Engineer: The target is an invasion protein from Alphaproteobacteria.

Target sequence: MCGATTAAAQEGLPGGASSLNETHGDWVVKCQQQNAATRCALSQSQVNQQSRQRVLAIELAPDDDGETASGVVILPFGLRLSSGAVLRIDEGAPLPALGFSTCLPAGCLVPLTFDAAMVAALRGGTALKLTAVANDGEQQVAFSISLTGFSSALARAAALDQ

Starting minibinder sequence: NNIKYKMESSGGLGRFIMQDFLEQVTKEELLKILKMAMKSNEILLEHVKDDKKAYKALLEKYETFKENYEELKEELAKQ

Here is the predicted structure of the unmutated complex.
Amino acid sequence: MCGATTAAAQEGLPGGASSLNETHGDWVVKCQQQNAATRCALSQSQVNQQSRQRVLAIELAPDDDGETASGVVILPFGLRLSSGAVLRIDEGAPLPALGFSTCLPAGCLVPLTFDAAMVAALRGGTALKLTAVANDGEQQVAFSISLTGFSSALARAAALDQ
Amino acid sequence: NNIKYKMESSGGLGRFIMQDFLEQVTKEELLKILKMAMKSNEILLEHVKDDKKAYKALLEKYETFKENYEELKEELAKQ
Repeated sequence: MCGATTAAAQEGLPGGASSLNETHGDWVVKCQQQNAATRCALSQSQVNQQSRQRVLAIELAPDDDGETASGVVILPFGLRLSSGAVLRIDEGAPLPALGFSTCLPAGCLVPLTFDAAMVAALRGGTALKLTAVANDGEQQVAFSISLTGFSSALARAAALDQ
Repeated sequence: NNIKYKMESSGGLGRFIMQDFLEQVTKEELLKILKMAMKSNEILLEHVKDDKKAYKALLEKYETFKENYEELKEELAKQ
């Protein structure tokens, strides 16, 4: 006589996979299942075409079912850290400067906390622009983060994040 | 002498980017890059020293990087 024991099916990634990597335009959604939790984020990395060195990386995790987001932008060494980084969406007004928190082997980190208004603006935008200052010579250094696929990537990450 | 360097130092920020970075870098490259990160953090320490809380937190990260740098340097010297 076979006893009926209902094993809890582990809700998670498609096909029961332990990890996921999906491209949404210029963004990549990555998820990893650890124990009973699934952690998802969306990211973009840019490299200099000639030197093949990473110029910028950004990673965001969905919060509040994707209405907000938090994460980090990672910038190359050699920037004037005291000047911080200034964000703007497309041709919009510059936002208040953000401070660097620390520098790690992968680069210098600027923590990001995007409220619902900021996320809504990003979903409707084309580029998230970042301006920093080079430490030697004080020239402005501009970076442009494509928002192509941002909305679908954030929604997908939020839907899978458990 | 492995993954703990990235997660403890970042406070969990950028976990996927850090995983990808560490999978691609050699130990010799990491030693050079840690030295650069320590120098950049020294500049940050001087800038934030008037905010005692932020200064203390960054100093702890700097000391951790310094310990990791010396440990890795010692490991490379054995090879």

Analyst: Nothing here is measured in a lab; structures and outcomes alike are computed predictions.

Engineer: Would Phe16Glu, in the binder's first helix, leave binding unaffected?

Analyst: No, predicted binding drops. An aromatic ring gives way to a negative charge, which may remove a useful hydrophobic surface. Neither version can be placed reliably on the target, so no contacts confirm that.

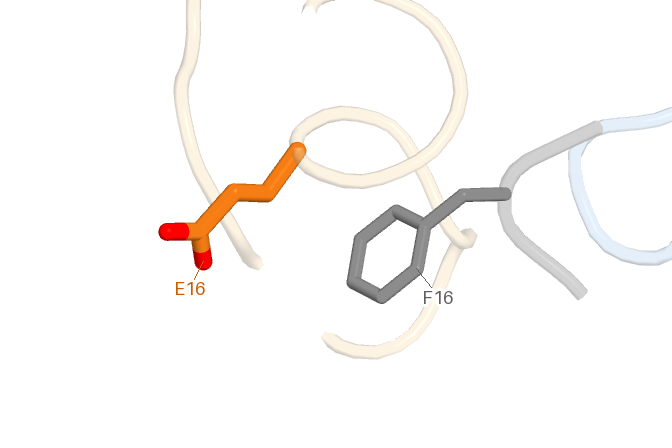
Phe16Glu, with the old binder laid onto the new pose, shows the old side chain in gray and the new in orange, with no target residue (otherwise blue) near enough to draw. The close-ups each come from a single predicted structure, whose polar contacts are dashed; the discussion ignores those that don't recur across predictions.

Engineer: Is the Asn41Thr candidate, changed in the second helix, a stronger binder than the reference, our best design so far?

Analyst: No, it is predicted to be weaker. Threonine branches close to the backbone and may suit the helix poorly, but the binding geometry is too uncertain to tell.

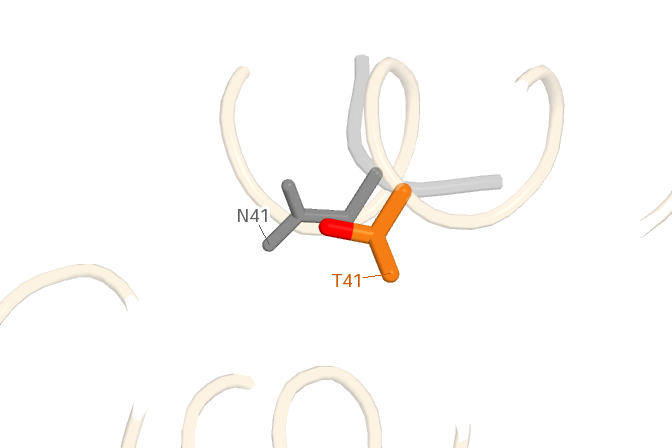
Asn41Thr, with the old binder laid onto the new pose and no target residue close enough to show.

Engineer: Is it correct to say that Arg15Val, in the first helix, outperforms the reference?

Analyst: Incorrect; it is predicted to underperform. A long, positive side chain becomes short and hydrophobic, and there is no trustworthy interface to explain the loss.

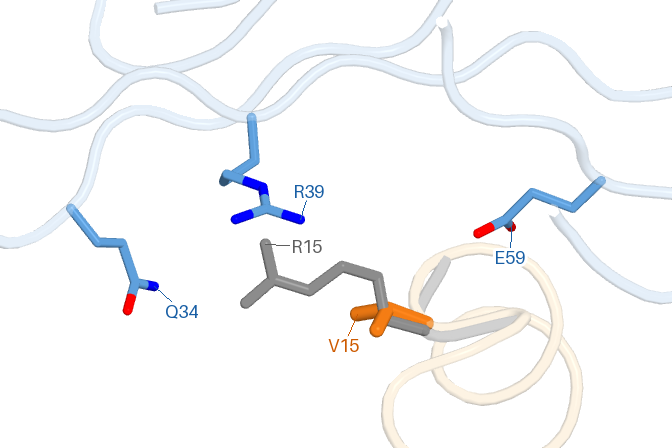
Arg15Val beside target residues Gln34, Arg39 and Glu59.

Engineer: Is it true that Gly14Leu, in the loop before that helix, leaves binding unaffected?

Analyst: No, binding is expected to fall. The loop may need glycine's flexibility or small size, although neither version settles into a clear position on the target.

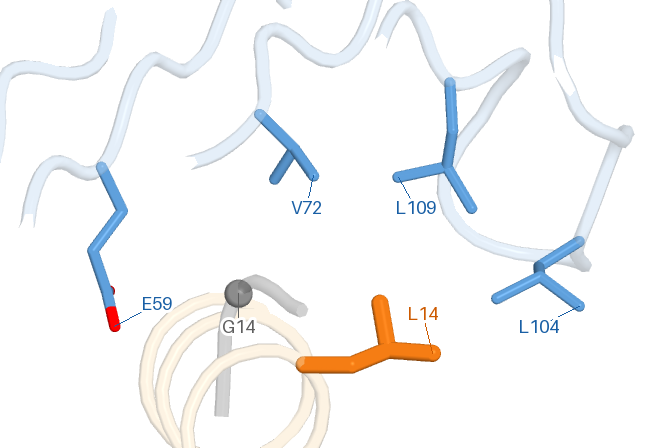
Gly14Leu with the target's Glu59, Val72, Leu104 and Leu109.

Engineer: Does Arg15Pro make a stronger binder than the reference?

Analyst: No, a weaker one in the predictions. Proline restricts the backbone and lacks an amide hydrogen, but valine also does worse here, so losing arginine may be the shared cause. The placement remains uncertain, and the starting design stays the reference.

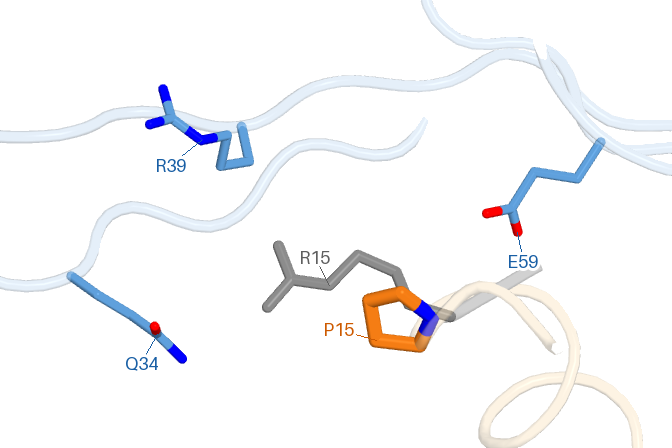
Arg15Pro beside target residues Gln34, Arg39 and Glu59.

Engineer: Is it correct that Ile33Tyr, in the second helix, outperforms the reference?

Analyst: Correct; predicted binding improves greatly, and this candidate becomes the reference. The binder now takes a well-defined position, with its Tyr33 against Pro105 in a target loop. Aromatic rings stack well on proline, which may be what anchors it.

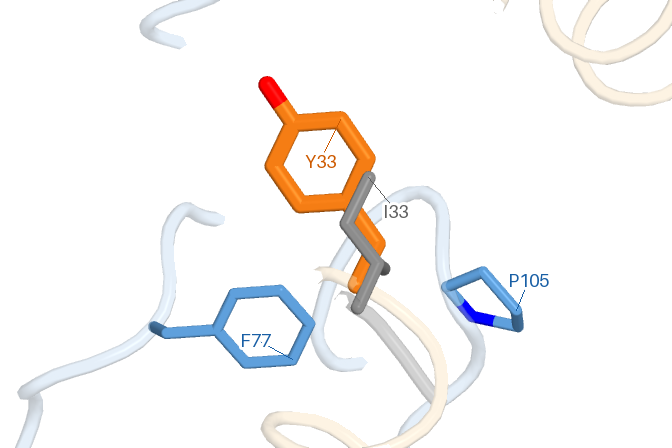
Ile33Tyr with the target's Phe77 and Pro105.

Engineer: Would Leu58Ile, in the third helix, leave binding unaffected?

Analyst: No, predicted binding rises, and the mutation is kept. The old leucine rests on target Thr102, whereas isoleucine only grazes target Ser101. The benefit may come from a shift in fit elsewhere: the binder's Gly14 gains a backbone hydrogen bond to target Glu59, its Ser40 meets target Phe77, and its Lys61 meets target Leu104.

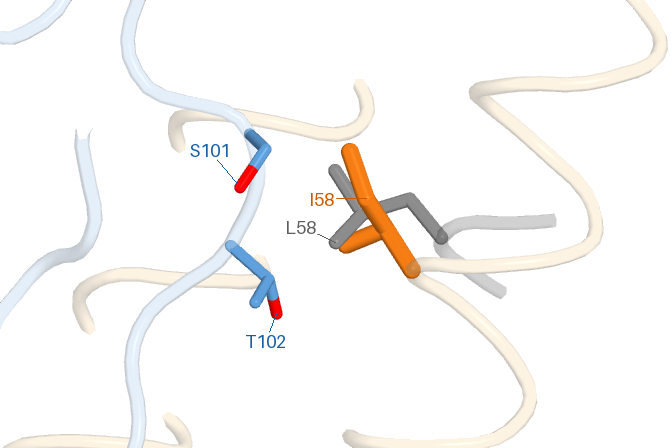
Leu58Ile beside target residues Ser101 and Thr102.

Engineer: Is Ala37Val, in the second helix, stronger than this reference?

Analyst: No, it is predicted to be far weaker. The binder's Ala37 nestles against the target's Phe77, Leu104 and Pro105, and with valine no reliable arrangement remains. There is probably no room for two more methyl groups.

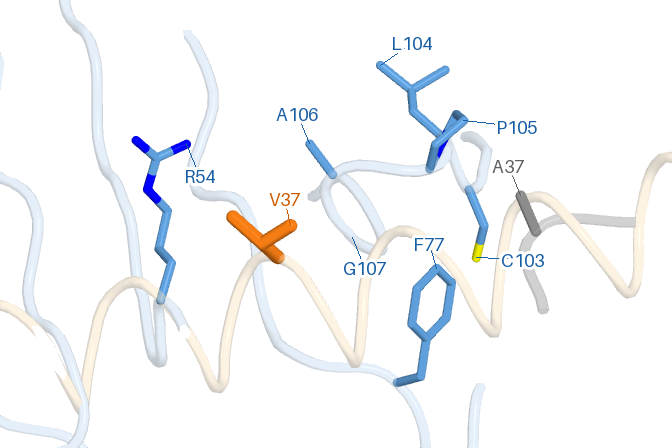
Ala37Val laid onto the earlier design's pose, among target residues including Phe77, Cys103, Leu104 and Pro105.

Engineer: Is it correct that Ile58Val, Lys61Asp and Phe65Leu, together in the third helix, outperform the reference?

Analyst: Correct; computed binding improves, and all three carry forward. Binder position 58 still just brushes target Ser101. Position 61 trades packing against target Leu104 for a hydrogen bond to target Thr102, whose hydroxyl is a natural partner for aspartate. At 65, leucine covers the target's Leu104 and Pro105 as phenylalanine does. Meanwhile, the binder's Ser40 leaves target Phe77, and its Asn41 loses a hydrogen bond to target Thr102. No single mutation can be given the credit.

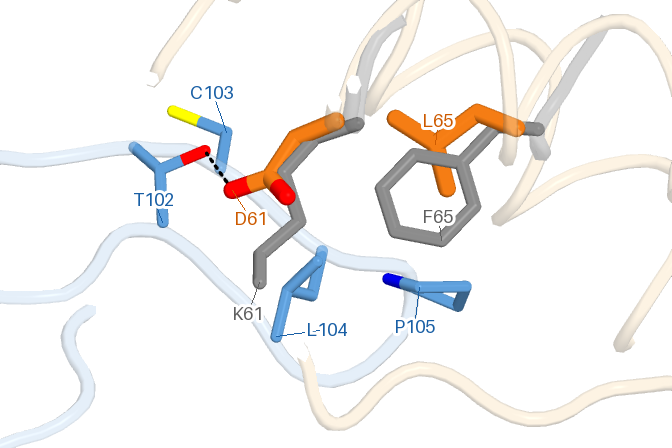
Phe65Leu and Lys61Asp with the target's Thr102, Cys103, Leu104 and Pro105.

Engineer: Is it true that Ile17Arg, in the first helix, leaves binding unaffected?

Analyst: No, predicted binding drops sharply. The binder's Ile17 lies on the target's strands, touching Ser43, Ala57, Ile58, Glu59 and Ile74, with a backbone hydrogen bond to that glutamate. With arginine, the complex is no longer well defined. A long, charged side chain probably cannot fit this largely hydrophobic patch, even with an acid nearby.

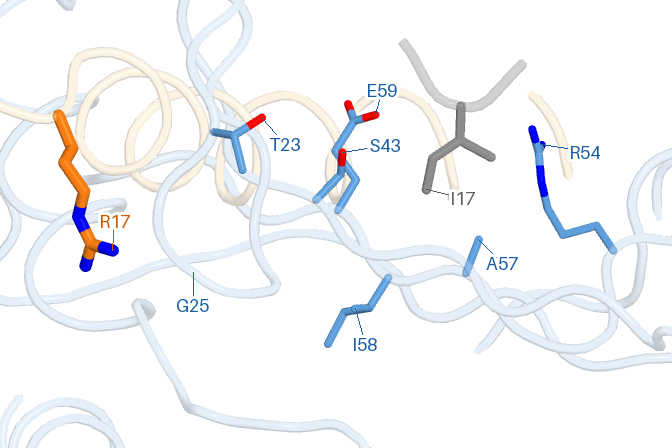
Ile17Arg laid onto the earlier design's pose, near target residues including Ser43, Ala57, Ile58 and Glu59.

Engineer: Do Leu34Val and Asn41Trp in the second helix, with Asp61Tyr in the third, make a stronger binder?

Analyst: No, the prediction is much weaker binding. Binder position 34 still touches target Pro105. Trp41 spreads over the target's Ser101, Thr102 and Cys103 but gives up asparagine's hydrogen bond to the Cys103 backbone, and Tyr61 merely leans on target Thr102 where aspartate bonds to it. The binder's Ile43, Leu44 and His47 lose target Leu81, Thr102 and Ser82 respectively, while its Leu13 and Ile43 reach target Pro111 and Asn135. The bulky rings may shift the binder, though the three effects cannot be separated.

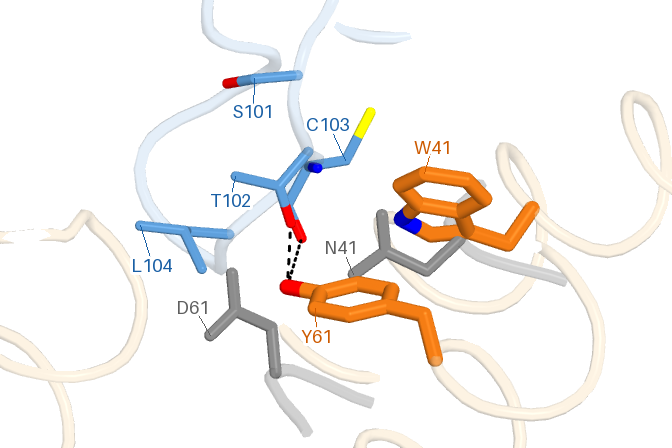
Asn41Trp and Asp61Tyr with the target's Ser101, Thr102, Cys103 and Leu104.

Engineer: Is it correct that combining Arg15Val, Phe16Leu and Phe21Tyr in the first helix outperforms the reference?

Analyst: Incorrect; it is expected to underperform by a wide margin. In the reference, the binder's Arg15 and Phe16 make backbone hydrogen bonds to target Glu59, its Phe16 lies across the target's strands, and its Phe21 covers target Pro105 and Ala106. The candidate has no dependable placement. Disturbing both aromatic contacts could explain that, but losing arginine may contribute too.

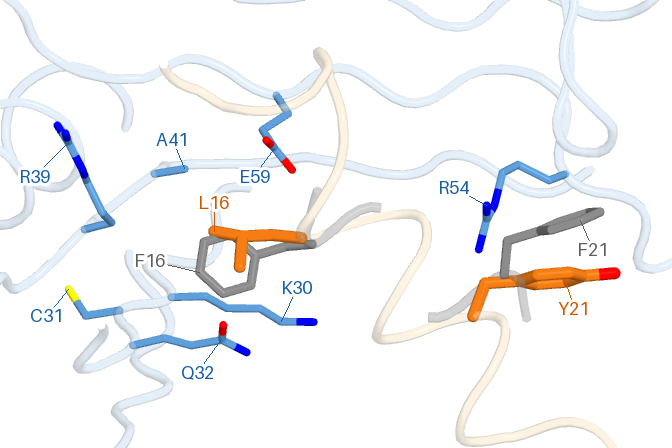
Phe16Leu and Phe21Tyr with target residues including Lys30, Gln32, Arg54 and Glu59.

Engineer: Would Asn41Leu, back in the second helix, leave binding unaffected?

Analyst: Yes, predicted binding is essentially unaffected, so the reference keeps asparagine. Leucine loses the hydrogen bond to the target's Cys103 backbone, but still touches that residue and adds target Thr102. The extra packing may offset the lost bond.

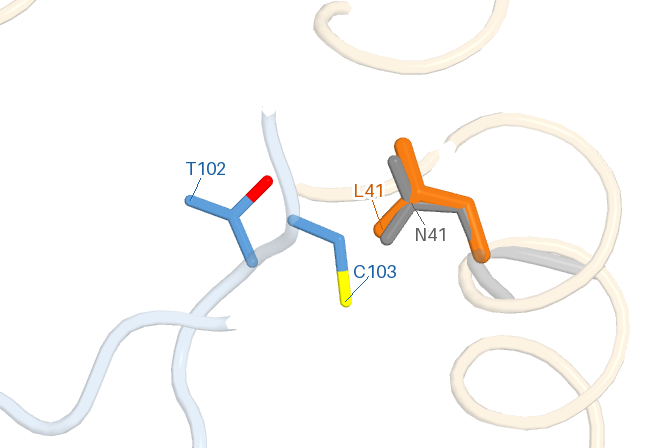
Asn41Leu beside target residues Thr102 and Cys103.

Engineer: Is Phe21Ile, in the first helix, a stronger binder than the reference?

Analyst: No, it is modelled as far weaker. The binder's phenylalanine sits against the target's loop at Pro105 and Ala106, while the isoleucine candidate finds no convincing fit. Hydrophobicity alone seems insufficient; the broad, flat ring probably matters.

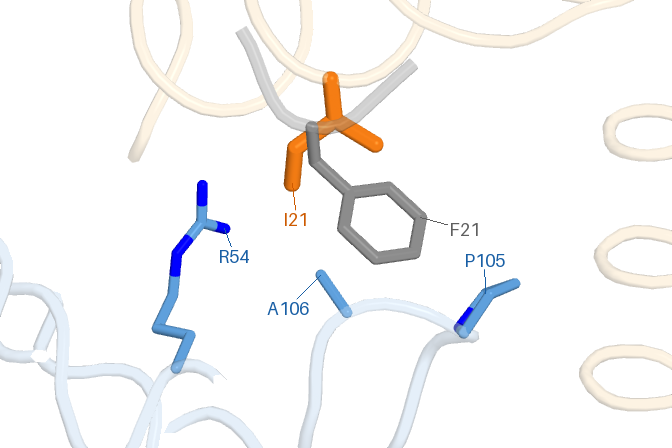
Phe21Ile with the target's Arg54, Pro105 and Ala106.

Engineer: Is it correct that the loop mutations Gly12Tyr and Gly14His, plus Leu30Val in the second helix, outperform the reference?

Analyst: Incorrect; predicted binding is much poorer. In the reference, binder Gly12 has no lasting contact, Gly14 skims target Glu59 and Val72, and Leu30 touches target Pro105. The candidate cannot be positioned with confidence. Replacing both glycines may crowd or stiffen the loop, though none of the three mutations is isolated here.

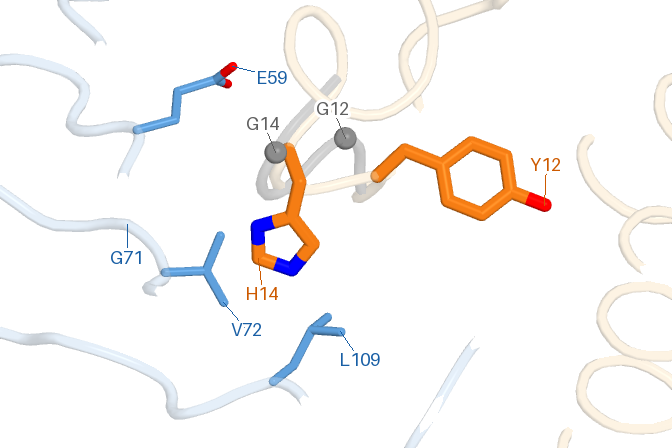
Gly14His and Gly12Tyr with the target's Glu59, Gly71, Val72 and Leu109.

Engineer: Is it true that Leu59Phe, in the binder's third helix, leaves binding unaffected?

Analyst: Yes, computed binding is about the same, and the reference stands. Neither side chain stays in contact with the target, which probably explains the tolerance.

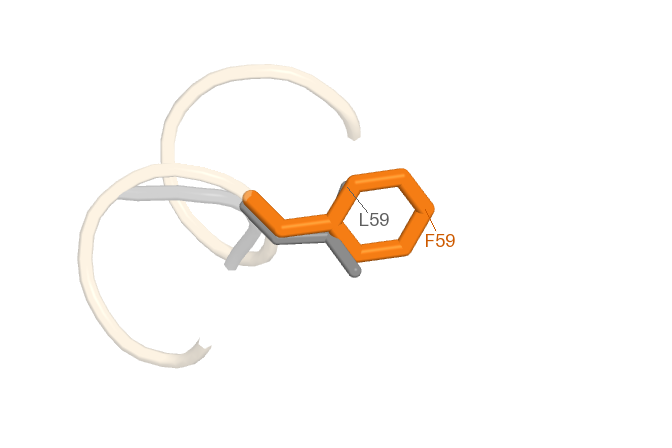
Leu59Phe, with no target residue near enough to draw.

Engineer: Does Phe16Tyr, in the first helix, give a stronger binder?

Analyst: No, it is predicted to be weaker. Both rings contact the target's Lys30, Cys31, Gln32, Ala41 and Glu59, and the backbone bond to that glutamate persists. Tyrosine even adds hydrogen bonds to the backbone of target Gln32 and Arg39, and binder Gln19 gains one to target Gln32. The contacts do not explain the loss, though stripping water from the hydroxyl might cost more than the bonds repay.

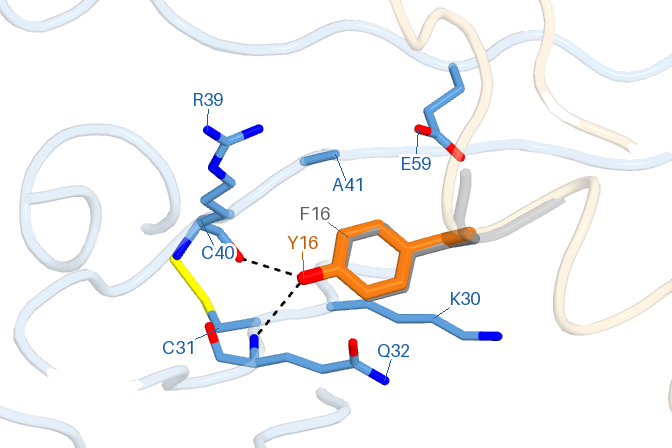
Phe16Tyr among target residues including Lys30, Gln32, Arg39 and Glu59.

Engineer: Is it correct that Leu30Ala, in the second helix, outperforms the reference?

Analyst: Incorrect; predicted performance is on par, so leucine stays. Alanine loses the contact with target Pro105, while the binder's Tyr5 picks up target Leu104 and Pro105, perhaps compensating.

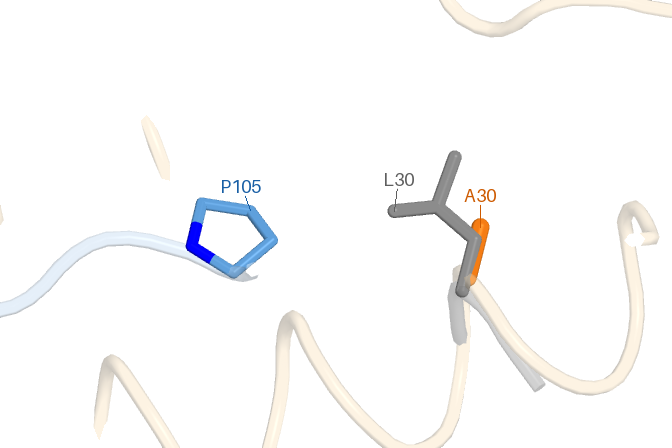
Leu30Ala beside the target's Pro105.

Engineer: Which design ranks best overall?

Analyst: The one carrying Ile33Tyr, Leu58Val, Lys61Asp and Phe65Leu relative to the start. It is predicted to bind far better, with a confidently modelled interface.

Its sequence is: NNIKYKMESSGGLGRFIMQDFLEQVTKEELLKYLKMAMKSNEILLEHVKDDKKAYKAVLEDYETLKENYEELKEELAKQ

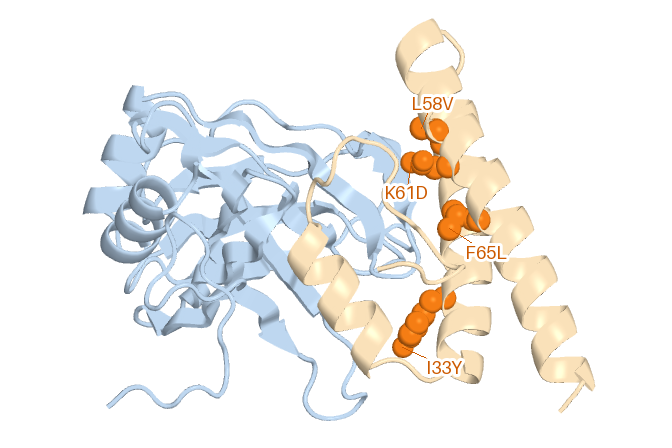
The whole final complex, with the target pale blue, the binder pale orange and side chains that differ from the start as orange spheres.

Engineer: What does this target want from a binder?

Analyst: The predictions favor close, mostly hydrophobic packing in two areas. On the target's strands, they favor phenylalanine at binder position 16 and isoleucine at 17, with backbone hydrogen bonds from positions 15 to 17 to target Glu59. Around the target's Pro105 loop, they favor phenylalanine at binder position 21, tyrosine at 33 and a small alanine at 37. The binder's Asp61 and Leu65 also fit beside this region, though their support comes only as a set with Val58. Binder positions 30, 41 and 59 tolerate alanine, leucine and phenylalanine respectively.

The predictions disfavor charge at binder positions 16 and 17, an added hydroxyl at 16, loss of the ring at 21 and extra bulk at 37. Less certainly, they argue against replacing the binder's Arg15, enlarging its loop glycines, or placing large rings at both 41 and 61.